# Designing a minibinder for alkylmercury lyase

The target is an alkylmercury lyase from Microbacteriaceae, possibly a single domain of it.

Target sequence: MQIEVLHIDECPNLEDAMASLAEVLEELSLGHILITSTLIRSPAEAAKHRFAGSPTVLIEGLDAVPGTEPTSNLACRIYRDGQKIAGSPDKDSLRKAIQAHLRANNSE

Starting binder, 94 residues: GYSNVNLEGFSDEIVEIYEEIREEMKERGFSDEAEELLEEMIEKMEEYGVSEDVQELILKNAKFEAERHTDELFVGALETFRDFLIENKDFFRQ

The two are predicted to dock like this:
Amino acid sequence: MQIEVLHIDECPNLEDAMASLAEVLEELSLGHILITSTLIRSPAEAAKHRFAGSPTVLIEGLDAVPGTEPTSNLACRIYRDGQKIAGSPDKDSLRKAIQAHLRANNSE
Amino acid sequence: GYSNVNLEGFSDEIVEIYEEIREEMKERGFSDEAEELLEEMIEKMEEYGVSEDVQELILKNAKFEAERHTDELFVGALETFRDFLIENKDFFRQ
Repeated sequence: MQIEVLHIDECPNLEDAMASLAEVLEELSLGHILITSTLIRSPAEAAKHRFAGSPTVLIEGLDAVPGTEPTSNLACRIYRDGQKIAGSPDKDSLRKAIQAHLRANNSE
Repeated sequence: GYSNVNLEGFSDEIVEIYEEIREEMKERGFSDEAEELLEEMIEKMEEYGVSEDVQELILKNAKFEAERHTDELFVGALETFRDFLIENKDFFRQ
């Protein structure tokens, strides 16, 4: 399972996203999974990735919290998860996304 | 300043962040377009009844962007924030 976090330079919300992701992985006994961070420095770089604002979490190349269109704007991402609005994805959303990928891999 | 935006309904904390953004924009010489977008964001936050927590999130992100981006990149970031507000207006009015 490949997990990648796309972010802009010194993104104020990156630390929270990384912490939440690490906590979810540990809770699922996936603490061995490496989280790759990728710095997006320009609109041209954003356009080459599935960047939807900083931070964007990709699980197997797919946005962990779909519903935001990719953008070349170097903007902080605003997450809406039901009734919650935040600068990073919440743990429940990340857990559901990771578990969905695990189930897809197990349904051979 | 307080050119075309009414801040009477906002907390002291939100007004402080807004003023910090304006000071950064003035110091860096940002365009009239950037100022218009920032003012539009404030107006929509009030019109849609956006909670203080969400106001703070958006404005702290905008402050970060004002400190680091060129005018063109900052305009793009503000457009993203404005579009978020418009796309979610019914959510805020719950």

The site is largely loops, including target residues I8 to P12 and N73 to I78, with strand residues R80 and I85 alongside. The binder meets it with helices 3 and 4 and the loop between them. All structures and outcomes here reflect a model's predictions rather than experiments. Each variant is made from, and compared with, the best design so far, called the working design.

## F84→I and F91→D

This pair is predicted to bind more weakly. Both helix 4 phenylalanines originally touch target I85, with F84 also reaching I78 and F91 reaching R80 and Q83. The variant has no reliable pose, but losing aromatic cover over the target's isoleucines is a plausible cost.

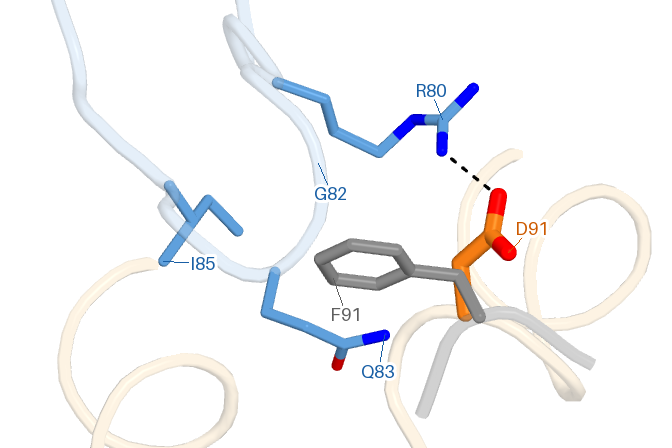
F91→D beside target R80, G82, Q83 and I85, with the old side chain gray, the new one orange and the target blue. These views use one predicted model apiece and draw its polar contacts as dashes; the discussion ignores those that don't recur across predictions.

## I58→K and F81→V

The predicted effect is strongly negative. Binder I58 (helix 3) and F81 (helix 4) both rest against target I78, and F81 also meets C76. The model cannot place the variant confidently; the added charge, the smaller side chain or both may disrupt this hydrophobic cluster.

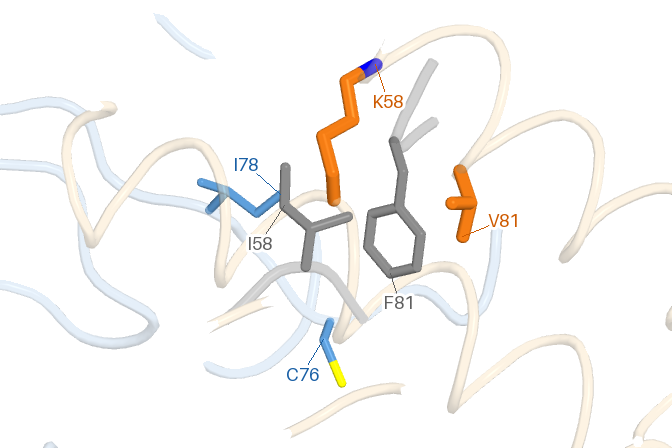
F81→V and I58→K laid onto the earlier pose, near target C76 and I78.

## I58→M and T80→V

These mutations are predicted to be tolerated, with little change. Methionine keeps the contact with target I78. On helix 4, valine still touches target A75 and N73, but lacks threonine's hydroxyl and its hydrogen bond to N73. Binder G76 also loses its backbone bond to N73, so these bonds appear dispensable here. The starting design stays.

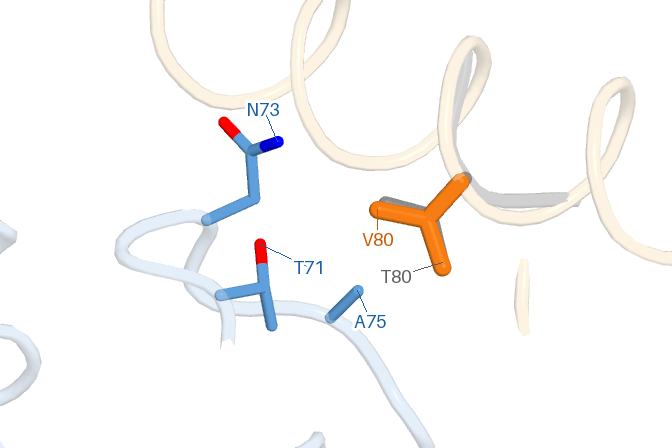
T80→V with target T71, N73 and A75.

## V54→F

V54→F is predicted to weaken binding. This helix 3 position touches target I85 before and after, but binder F84 and F92 lose their contacts with it. The larger ring probably crowds out its neighbors.

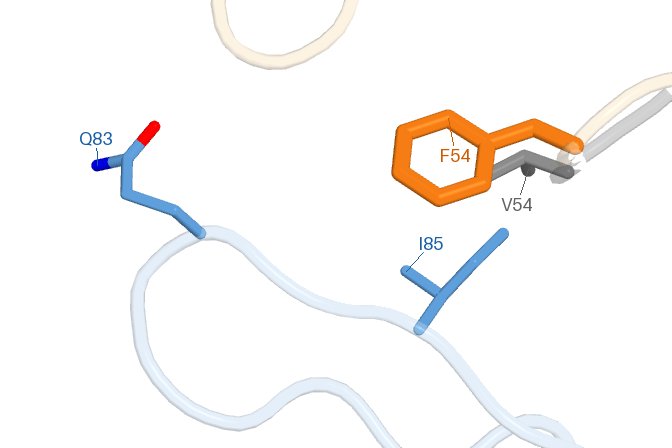
V54→F near target Q83 and I85.

## T80→N

The variant comes out ahead in the prediction. Asparagine keeps threonine's hydrogen bond to target N73 and contact with A75, and adds a bond to T71. Its amide reaches farther and can both donate and accept hydrogen bonds, which likely suits this polar loop. T80→N enters the working design.

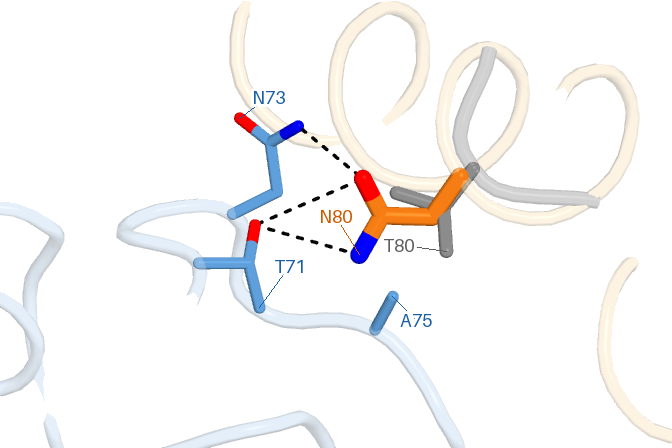
T80→N facing target T71, N73 and A75.

## F64→M and N88→D

Together these are predicted to be highly damaging. Binder F64 on helix 3 lies across target I8, E10, C11, P12 and C76, while N88 on helix 4 hydrogen-bonds to target R80. Aspartate could in principle pair with that arginine, but no dependable pose emerges, and the two effects cannot be separated.

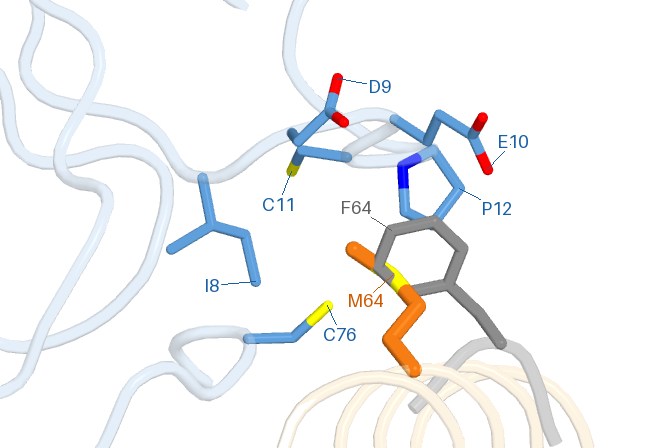
F64→M among target I8, D9, E10, C11, P12 and C76.

## H69→I

This variant is predicted to bind far more weakly. From the binder's connecting loop, H69 hydrogen-bonds to the backbone of target L74. The new pose is uncertain, but isoleucine's side chain cannot make that bond, which may have anchored the loop.

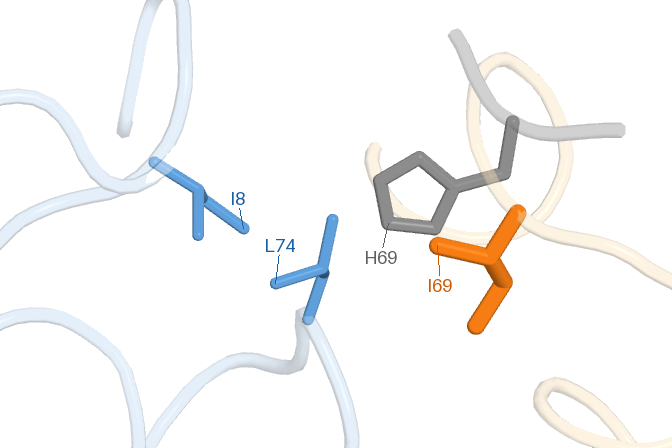
H69→I near target I8 and L74.

## A77→I

A77→I falls far behind in the prediction. The small alanine on helix 4 sits against target A75, and with isoleucine the model finds no convincing pose. There is probably too little room for a branched side chain.

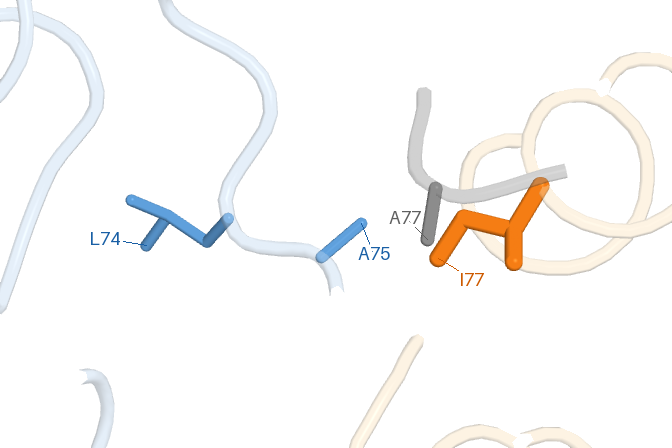
A77→I next to target L74 and A75.

## F84→N and N88→Q

The pair is predicted to weaken binding greatly. Where F84 covers target I78 and I85, asparagine makes no lasting contact. Glutamine gives up N88's hydrogen bond to target R80 and only grazes target G67. Binder F92 also shifts from I85 to I78, suggesting that this end of helix 4 loses its seating.

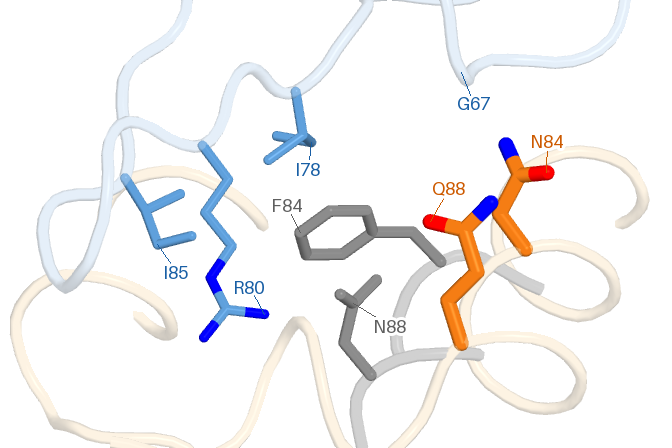
F84→N and N88→Q with target G67, I78, R80 and I85.

## R68→K and F81→H

The predicted effect is strongly positive. On helix 3, lysine keeps arginine's salt bridge to target E10 but drops the one to D9. Histidine keeps phenylalanine's contact with target C76 but leaves I78. A smaller, more polar ring might fit better, though the contacts do not explain the gain or show which mutation supplies it. Both join the working design.

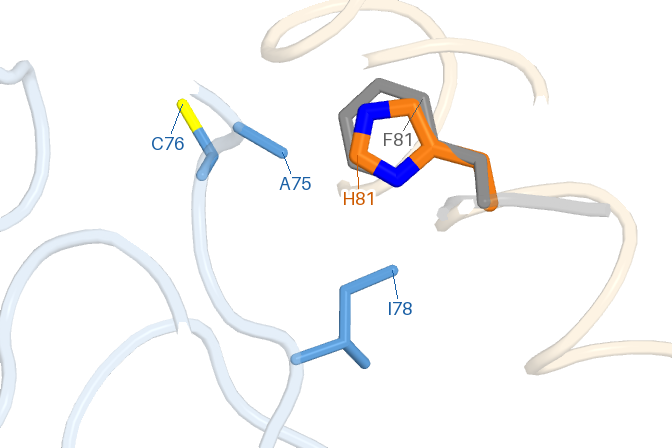
F81→H beside target A75, C76 and I78.

## K44→L and N61→M

This variant is predicted to bind more tightly. Position 44, on helix 2, makes no stable target contact with either residue. On helix 3, methionine gives up N61's hydrogen bond to target N13, keeps C76 and gains I78, which binder H81 now touches too. Fuller hydrophobic packing is a likely explanation, although K44→L could contribute indirectly. Both are carried forward.

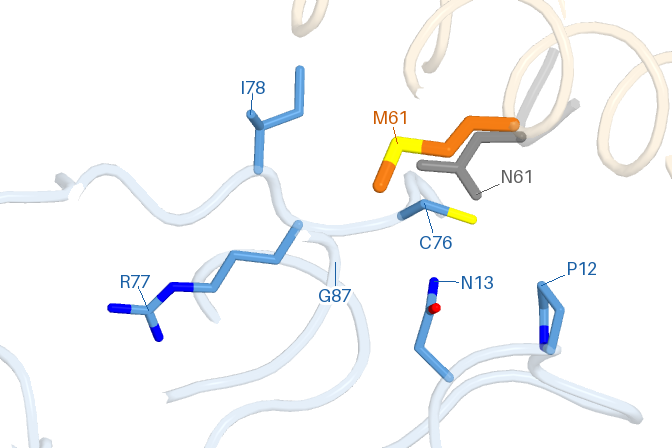
N61→M with target P12, N13, C76, R77, I78 and G87.

## F64→H and A77→M

These mutations are predicted to be severely damaging. Histidine puts a more polar ring where F64 covers target I8, E10, P12 and C76, and methionine adds bulk where A77 meets target A75. No trustworthy pose results. Crowding would fit the result for A77→I, but either mutation could be responsible.

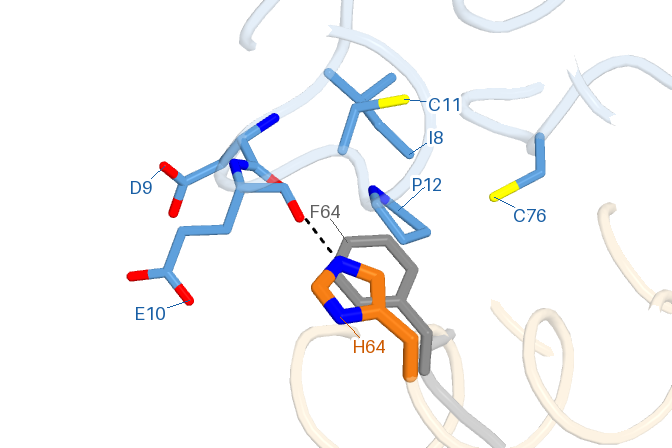
F64→H near target I8, D9, E10, C11, P12 and C76.

## L73→M and A77→V

The pair comes out well behind in the prediction. Helix 4's L73 originally nestles against target P43 and L74, whereas methionine only brushes I8, L74 and A75. Valine trades alanine's contact with target A75 for a faint one with C76. Binder N80 and H81 lose packing too, as though the helix were pushed out of place.

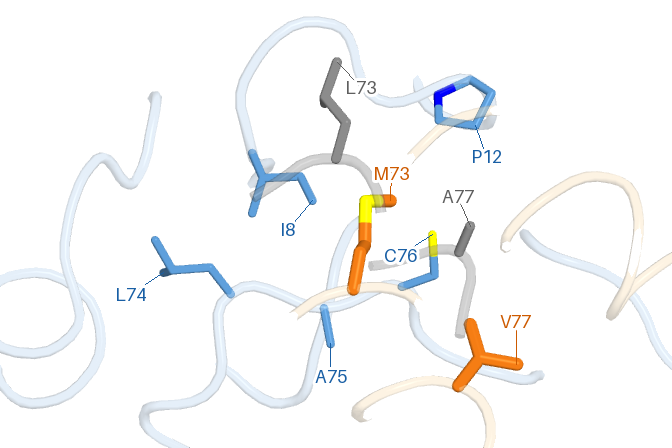
L73→M and A77→V with target I8, P12, L74, A75 and C76, the old binder laid onto the new pose.

## N80→L

N80→L is predicted to bind more weakly. Leucine touches target T71 and N73 but cannot hydrogen-bond to them, and it loses A75. Since valine was tolerated in place of threonine alongside I58→M, asparagine seems to offer a bonus rather than meet a strict need for polarity.

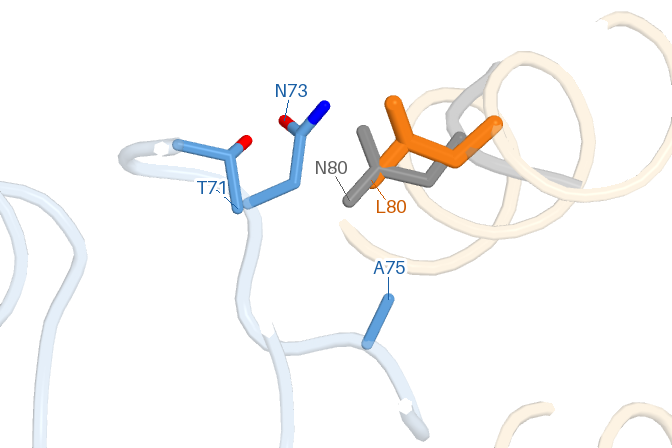
N80→L beside target T71, N73 and A75.

## F64→M and F91→L

Here the predicted effect is negative. Methionine retains F64's contacts with target I8 and P12 but loses E10 and C76, while leucine keeps F91's partners, target R80, Q83 and I85. Binder H81 also loses target I78. Reduced coverage at position 64 is the more visible cost, though it is not isolated.

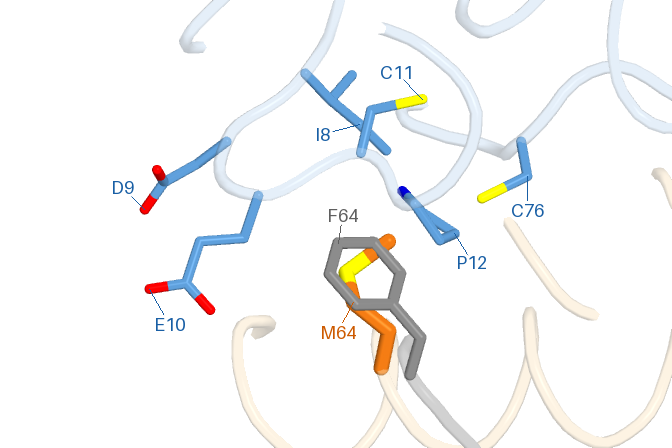
F64→M against target I8, D9, E10, C11, P12 and C76.

## H69→S and H81→Y

This combination is predicted to weaken binding. Serine loses H69's bond to the target L74 backbone and finds no steady partner. Tyrosine keeps target C76 and I78, adds A75 and hydrogen-bonds to the C76 backbone, but binder E65 loses its own bond there. The gains apparently fail to offset the losses.

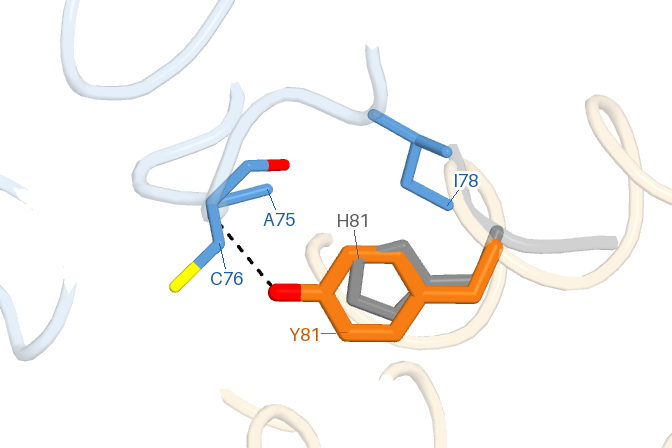
H81→Y with target A75, C76 and I78.

## What the target wants from a binder

The best design carries K44→L, N61→M, R68→K, T80→N and F81→H. It comes out far ahead of the start in the prediction, with a confidently modelled interface.

Final sequence: GYSNVNLEGFSDEIVEIYEEIREEMKERGFSDEAEELLEEMIELMEEYGVSEDVQELILKMAKFEAEKHTDELFVGALENHRDFLIENKDFFRQ

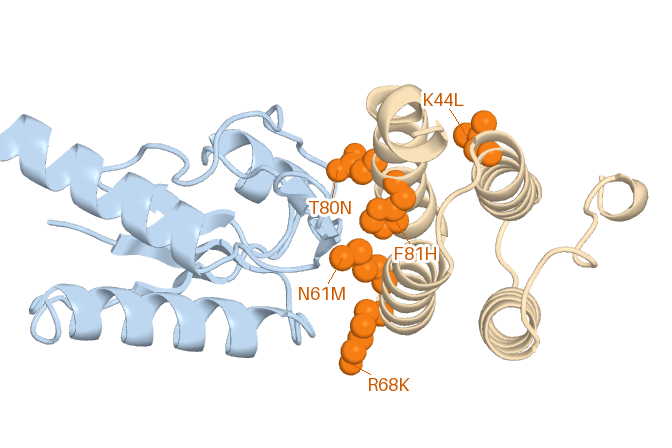
The final complex, with the target pale blue, the binder pale orange and side chains that differ from the start as orange spheres.

The predictions favor hydrophobic cover over target I78 and I85, supplied by binder V54, L57, I58, M61, F84, F91 and F92, with H81 against target C76 and I78. They also favor keeping the broad ring of binder F64 across target I8 and P12, and binder L73 against target P43 and L74.

Around this core, the favored design places polar groups precisely: binder N80 bonds to target T71 and N73, H69 to the L74 backbone, E65 to the C76 backbone and N88 to R80, while binder K68 pairs with target E10.

The predictions argue most directly against enlarging binder A77 or V54, removing H69's hydrogen bond, or replacing N80 with leucine. Charge at binder positions 58 and 91 and loss of the rings at 64 and 84 also look unfavorable, though that evidence comes only from paired mutations.